# An antibody Fv against bacterial thioredoxin

The starting design is an antibody Fv that sits over the active-site region of bacterial thioredoxin. Every structure and every verdict on binding here is computed rather than measured.

Target: MSDLIKHATEKTFEAEVLKSELPVLVDYWAPWCGPCKAIAPLLEEASRDYEGRIHVVKVDVQDHPEVAAKFGIRGIPTLMVFKNGEAVATKVGAVNKTQLTGFIDESI

Starting design: VH: QVQLQQSGPRLVRPSQTLSLTCAISGDSVSDSDVDWSWIRQSPSRGLEWLGRTFYMNPWDDDYAVSVKSRITVNPDTSRNQFTLQLNSVTPEDTALYYCARGTYTETWNSPYFDYWGQGTLVTVSS VL: QSALTQPASVSGSPGQSITISCTGTSSDPIFRDYVSWYQQHPDKAPKVLLYEATKRASGVSSRFSGSKSGNTASLTISGLQAEDQADYHCSSPGRDPGIVFGGGTKLTVL

Predicted structure:
């Protein structure tokens, strides 16, 4: 369900990502990015499969470029795992399901 | 040496469907690093992106809001081509139609159109 | 209707530099880091010059350069030559899927 995935803004990023009790998988994306669209269904599946173990959050870099700049985002899609308010892993580029689950599992 | 060769009728009557074909050589329509777009040009609206199809396993498409209810862009892997169908045309759809390959930069996936077809002037009139 | 504003025309003499601007509006701001520029000669398809605001496409002369500031991206052509006479279009991603083009600028080489 898409209601498991939150869309963070500059104003909500701290609460939804940095202060989260669970690890957070953040997807930095944009509507014009074809490869970003290709991984969206995988993120929906992951939000259900990892419910209770991670939160999945999306940040639109067109609307919130200052969030992307703050965390040194130099490309999209970018996946980033936050634990205890700190970025602990980053994956740049599109992924398939195996790569996504491997990335999550290695990072949490 | 990617080349895009367009074909299709140049005159379409109002309320009918405009159909154009873009044949690809030097690349595959299923190339997962690119997308395939239709763009039109008219004196009143300039260049206008209409839609795209692309293969990121599975196939997907995107359409401009202004035409979304009337447009379909379809790949044809057996012929290595893609098509435009624009339904219920009016004289406002008169334009020079281009197909184009959209490529993405390696890190930002910022799209730009690196190869274009030759253009097809389509007139919609009675 | 274009969401990106370009001057309708610019002119320059051979050897000079000229600059063409591409500006978003308050309601449709430009995404200047992702602007592309296209050159279009009469009766020809557009040809990409720049992408990501400042990067030259393969085979494009270093006489073409890009810059960005605020809500504006700019294309500069230095050492103007007769063959530079063409229409120039900017583009930026839209808030919906797809690309928005500017209205185009006709460059006349005097």
């Amino acid at each position: 369900m898409s209601d498991l995935i939150k869309h963070a803004t500059e104003k909500t990023f701290e609460a939804e990502v940095l202060k989260s009790e669970l690890p957070v998988l953040v997807d930095y994306w944009a509507p014009w990015c074809g490869p970003c669209k290709a991984i969206a269904p995988l993120l929906e599946e992951a939000s259900r499969d990892y419910e209770g173990r991670i939160h999945v959050v999306k940040v639109d870099v067109q609307d919130h470029p200052e969030v992307a700049a703050k965390f040194g985002i130099r490309g999209i899609p970018t996946l980033m795992v936050f634990k205890n308010g700190e970025a602990v892993a980053t994956k740049v580029g599109a992924v398939n399901k195996t790569q996504l689950t491997g990335f999550i599992d290695e990072s949490i | 040496q990617v080349q895009l060769q367009q074909s299709g009728p140049r005159l379409v009557r109002p309320s009918q469907t405009l159909s154009l074909t873009c044949a690809i050589s030097g690349d595959s329509v299923s190339d997962s690093d690119v997308d395939w777009s239709w763009i039109r040009q008219s004196p009143s609206r300039g260049l206008e992106w209409l839609g795209r199809t692309f293969y990121m396993n599975p196939w997907d498409d995107d359409y401009a809001v202004s035409v979304k209810s009337r447009i379909t862009v379809n790949p044809d892997t057996s012929r290595n081509q893609f098509t435009l169908q624009l339904n219920s045309v009016t004289p406002e759809d008169t334009a020079l139609y281009y197909c184009a390959r959209g490529t993405y930069t390696e890190t930002w996936n910022s799209p730009y159109f690196d190869y274009w077809g030759q253009g097809t002037l389509v007139t919609v009139s009675s | 209707q274009s969401a990106l504003t370009q001057p309708a025309s610019v002119s320059g003499s051979p050897g000079q530099s000229i600059t063409i601007s591409c500006t978003g509006t308050s309601s449709d701001p430009i995404f200047r880091d992702y602007v592309s520029w296209y050159q279009q000669h009469p009766d020809k398809a557009p040809k990409v010059l720049l992408y990501e605001a400042t990067k030259r496409a393969s085979g494009v002369s270093s006489r073409f350069s890009g810059s960005k500031s605020g809500n504006t991206a700019s294309l500069t052509i230095s050492g103007l030559q007769a063959e530079d006479q063409a229409d120039y279009h900017c583009s930026s991603p839209g808030r919906d899927p797809g690309i928005v083009f500017g209205g185009g600028t006709k460059l006349t080489v005097l």

Numbering runs sequentially along each chain. Heavy-chain CDR-H3 lies along the target loop from Ile73 to Ile76, while CDR-H2 meets the helix carrying target Gly34, Pro35, Lys37 and Ala38. The light chain reaches target Gln62 and Asp63, and both chains touch target Trp32. Each mutant is compared with the reference, meaning the best design so far.

1. Does light-chain P93E favour binding or disfavour it? It is predicted to disfavour it. In CDR-L3, Pro93 rests against target Trp32. The mutant has no reliable modelled pose, but glutamate probably costs the loop some rigidity and puts a charge where a nonpolar ring fits.

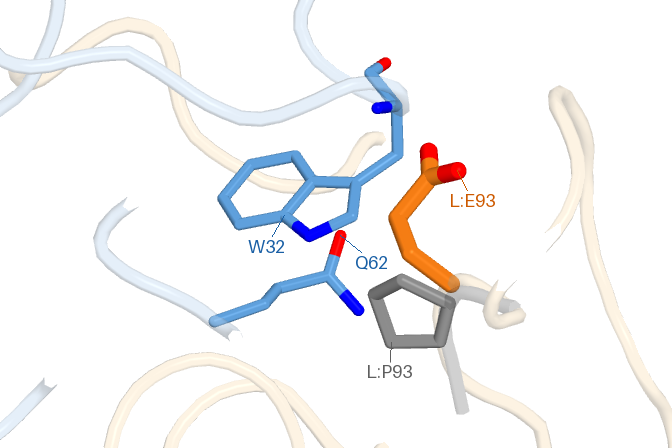
Light-chain P93E is overlaid on the reference pose, with the old side chain in gray, the new in orange, and target Trp32 and Gln62 in blue. Each close-up shows one of several predicted models, with close polar atoms joined by dashes; the text follows the consensus of the predictions, so the two can differ.

2. Is heavy-chain T107V bad news for binding? Yes, according to the prediction. Thr107 in CDR-H3 makes a backbone-to-backbone hydrogen bond with target Ile76. Valine could in principle make the same bond, and the mutant's placement is uncertain, so the contacts do not explain the loss. Perhaps the threonine hydroxyl helps shape the loop.

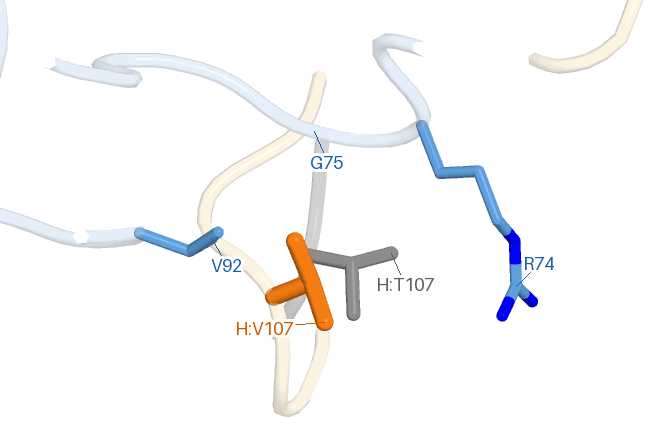
Heavy-chain T107V is shown with target Arg74, Gly75 and Val92.

3. Would heavy-chain R52L make this Fv worse at binding or better? Worse, as modelled. Arg52 in CDR-H2 donates a hydrogen bond to the backbone of target Trp32. No dependable pose emerges for the mutant, but leucine's short, nonpolar side chain cannot supply that bond, which may account for the drop.

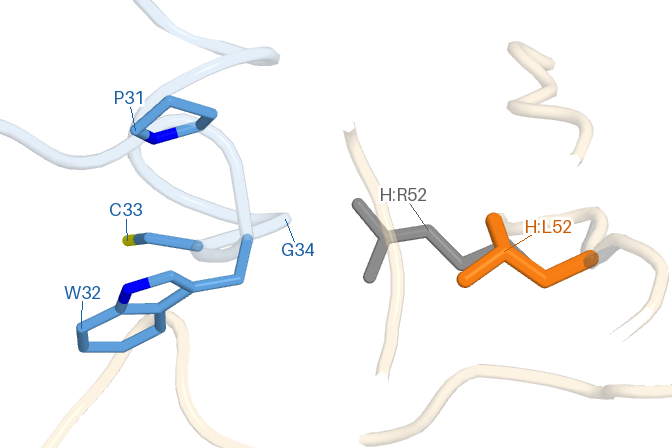
Heavy-chain R52L is overlaid on the reference pose beside target Pro31, Trp32, Cys33 and Gly34.

4. In which direction does heavy-chain F54W shift affinity? Downward, the prediction says. Phe54 in CDR-H2 lies against target Gly34, where the absence of a side chain lets a ring approach the backbone. The larger indole may not fit there, although the mutant's pose is too uncertain to show a clash.

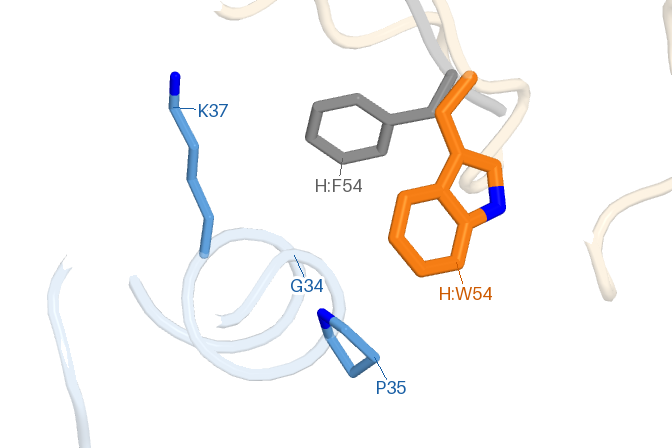
Heavy-chain F54W is shown with target Gly34, Pro35 and Lys37.

5. Would the heavy-chain W108F mutant outcompete the reference? No, it is expected to lose. Trp108 in CDR-H3 covers target Ile73 through Ile76 and hydrogen-bonds to the backbone of target Arg74. The new contacts are unresolved, but phenylalanine offers less surface and lacks the ring NH, and either difference could matter.

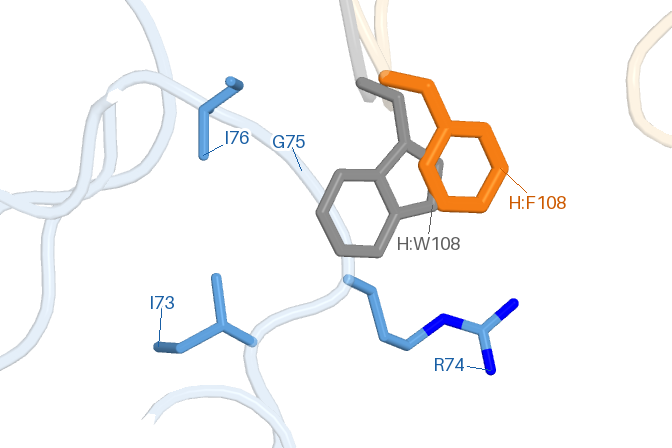
Heavy-chain W108F is shown with target Ile73, Arg74, Gly75 and Ile76.

6. What would you expect from heavy-chain R52Q? Expect weaker binding. Glutamine can donate hydrogen bonds, yet this mutant cannot be placed with confidence either. Polarity alone seems insufficient: arginine's reach to the backbone of target Trp32, or its charge, may be needed.

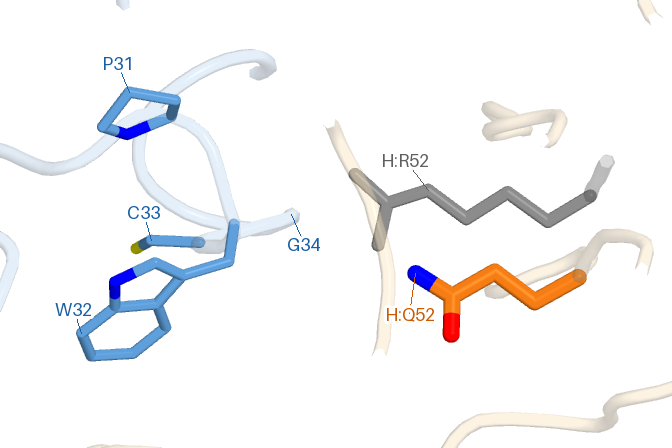
Heavy-chain R52Q is shown with target Pro31, Trp32, Cys33 and Gly34.

7. Does heavy-chain D60R favour binding or disfavour it? It disfavours it in the prediction. Heavy-chain Asp60, in CDR-H2, lies against target Lys37 and forms a salt bridge with it. The mutant gives no trustworthy pose, but reversing the charge presumably turns attraction into repulsion.

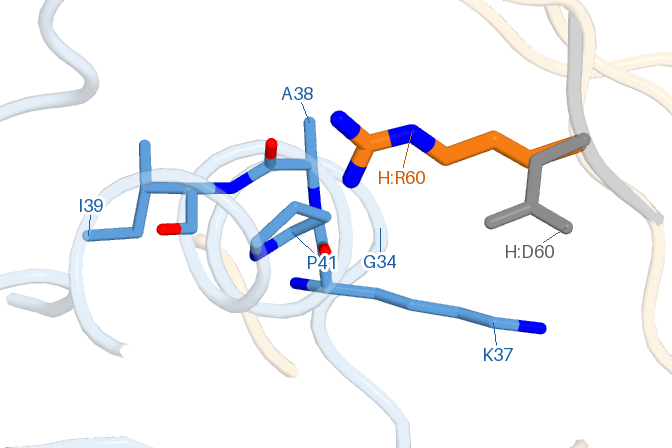
Heavy-chain D60R is overlaid on the reference pose near target Gly34, Lys37, Ala38, Ile39 and Pro41.

8. Is heavy-chain R52H bad news for binding? Yes, predicted binding falls, and the pose is again unsettled. Histidine is shorter than arginine and mostly neutral. Like leucine and glutamine, it may fail to replace the bond to the backbone of target Trp32.

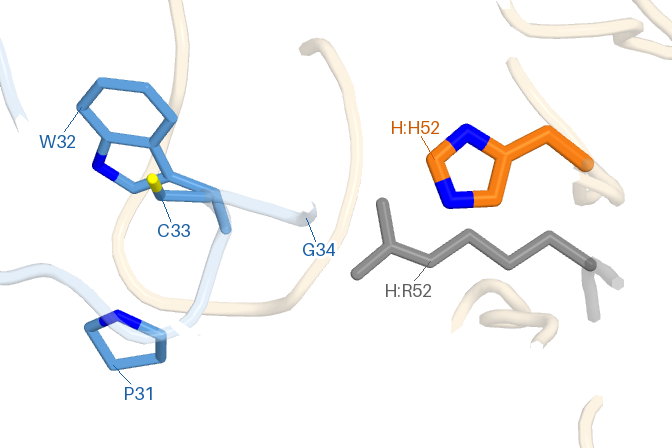
Heavy-chain R52H is shown with target Pro31, Trp32, Cys33 and Gly34.

9. Would light-chain P97D make binding worse or better? Worse, by prediction, so the starting design is still the reference. Pro97 in CDR-L3 only grazes target Pro31, and the mutant's position is unclear, so contacts explain little. Proline may matter mainly by restraining its own loop.

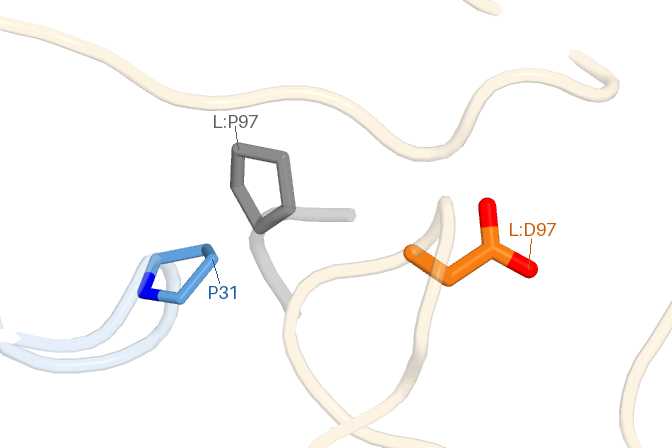
Light-chain P97D is overlaid on the reference pose next to target Pro31.

10. In which direction does light-chain G98L shift affinity? Upward, by a large predicted margin, and this mutant becomes the reference. Gly98 in CDR-L3 hardly reaches target Trp32, whereas leucine nestles against both target Pro31 and Trp32. Covering these rings with a hydrophobic side chain probably drives the gain. Elsewhere, heavy-chain Asn109 gains contact with target Cys33, and heavy-chain Arg52 comes near target Lys37, a pairing of positive charges that seems tolerated.

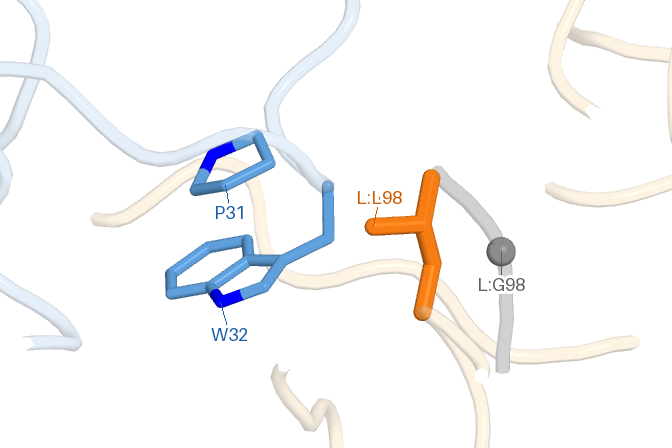
Light-chain G98L is shown with target Pro31 and Trp32.

11. Would the heavy-chain P111L mutant outcompete the reference? No, it is predicted to lose heavily, and the mutation is dropped. Pro111 in CDR-H3 sits against target Trp32, while leucine keeps no stable contact. Heavy-chain Asn109 loses its hydrogen bond to the backbone of target Ile76, and heavy-chain Tyr104 leaves target Gly34. Heavy-chain Phe54 picks up that glycine and heavy-chain Arg52 is no longer close to target Lys37, but these changes do not compensate. Such widespread effects suggest that proline holds the loop in shape.

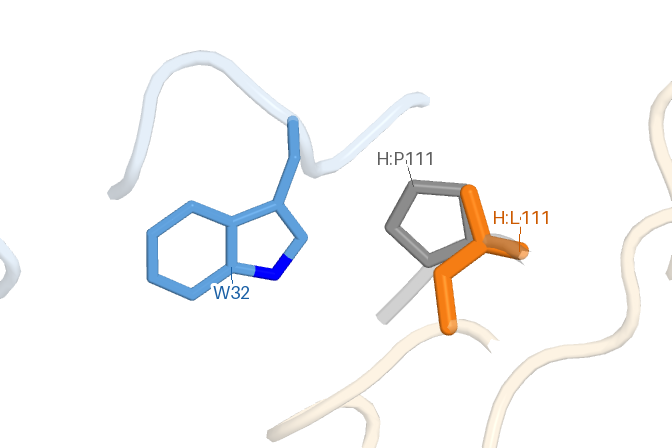
Heavy-chain P111L is shown with target Trp32.

12. What would you expect from heavy-chain D35E? Expect stronger binding, and the mutation joins the reference. Neither aspartate nor glutamate at this CDR-H1 position touches the target consistently, and the only change elsewhere is that heavy-chain Asn109 releases target Cys33. The contacts do not explain the gain, though the longer acid might adjust the Fv internally.

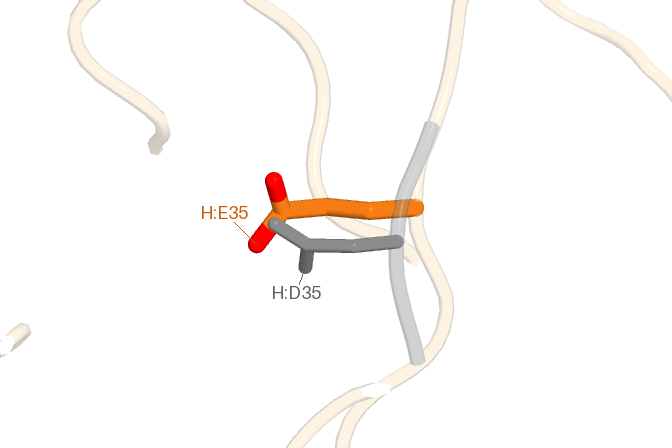
Heavy-chain D35E is shown with no target residue near enough to draw.

13. Does light-chain F31L favour binding or disfavour it? Neither, it seems from the prediction, so the reference keeps phenylalanine. Phe31 in CDR-L1 now touches target Trp32, Val61 and Gln62, of which leucine retains only Gln62. The ring's additional contacts apparently contribute little.

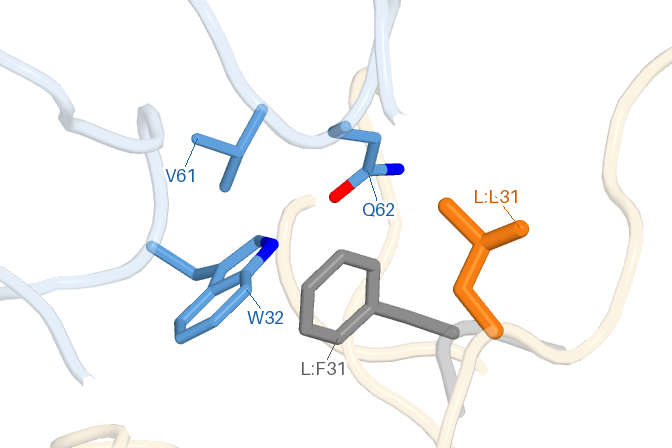
Light-chain F31L is shown with target Trp32, Val61 and Gln62.

14. Is light-chain Y34L bad news for binding? No, it is predicted to be good news, and the mutation is carried forward. Tyr34 in CDR-L1 touches target Trp32 in the starting design but has no lasting target contact in the reference. Leucine does meet that indole, and heavy-chain Trp108 now reaches it too. The smaller side chain may let both chains close more snugly around it.

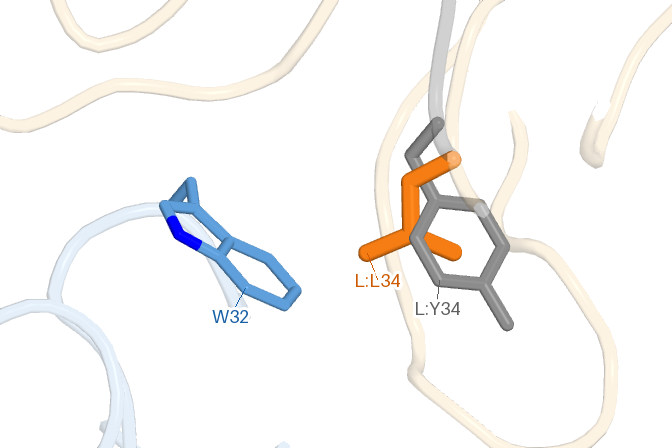
Light-chain Y34L is shown with target Trp32.

15. Would heavy-chain P111E make binding worse or better? Worse, as computed, and the reference stands. Glutamate gives up proline's contact with target Trp32 and finds no stable replacement. Heavy-chain Trp108 also loses that indole, while heavy-chain Arg52 loses a hydrogen bond to the backbone of target Pro31 and its proximity to target Lys37. Since both a nonpolar and a charged replacement fare worse, proline's shape is probably what counts.

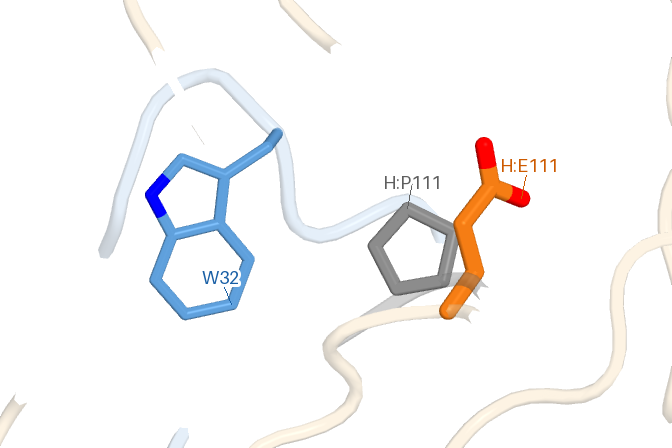
Heavy-chain P111E is shown with target Trp32.

The best design in the series combines light-chain G98L, heavy-chain D35E and light-chain Y34L. Its predicted binding is far better than that of the starting design, and its interface is modelled with confidence.

Final design: VH: QVQLQQSGPRLVRPSQTLSLTCAISGDSVSDSDVEWSWIRQSPSRGLEWLGRTFYMNPWDDDYAVSVKSRITVNPDTSRNQFTLQLNSVTPEDTALYYCARGTYTETWNSPYFDYWGQGTLVTVSS VL: QSALTQPASVSGSPGQSITISCTGTSSDPIFRDLVSWYQQHPDKAPKVLLYEATKRASGVSSRFSGSKSGNTASLTISGLQAEDQADYHCSSPGRDPLIVFGGGTKLTVL

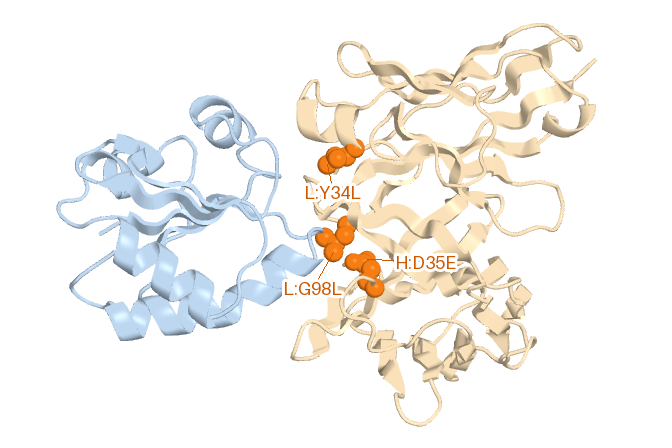
The final complex shows the target in pale blue and the Fv in pale orange, with side chains that differ from the start as orange spheres.

The predictions favour a close, nonpolar surround for target Trp32: leucines at light-chain 34 and 98, and prolines at light-chain 93 and heavy-chain 111. They favour side chains that reach the target backbone, particularly heavy-chain Arg52 and Trp108, with threonine kept at heavy-chain 107. Charges pair up in the modelled interface, with heavy-chain Asp60 and Asp62 facing target Lys37, and light-chain Arg95 facing target Asp60 and Asp63, although only heavy-chain Asp60 among these is tested by mutation. Glutamate is preferred to aspartate at heavy-chain 35 for reasons that remain unclear, and light-chain 31 accepts phenylalanine or leucine.

The same predictions argue against replacing the prolines at light-chain 93 and 97 or heavy-chain 111, shortening heavy-chain Arg52, enlarging heavy-chain Phe54, shrinking heavy-chain Trp108, or reversing the charge of heavy-chain Asp60.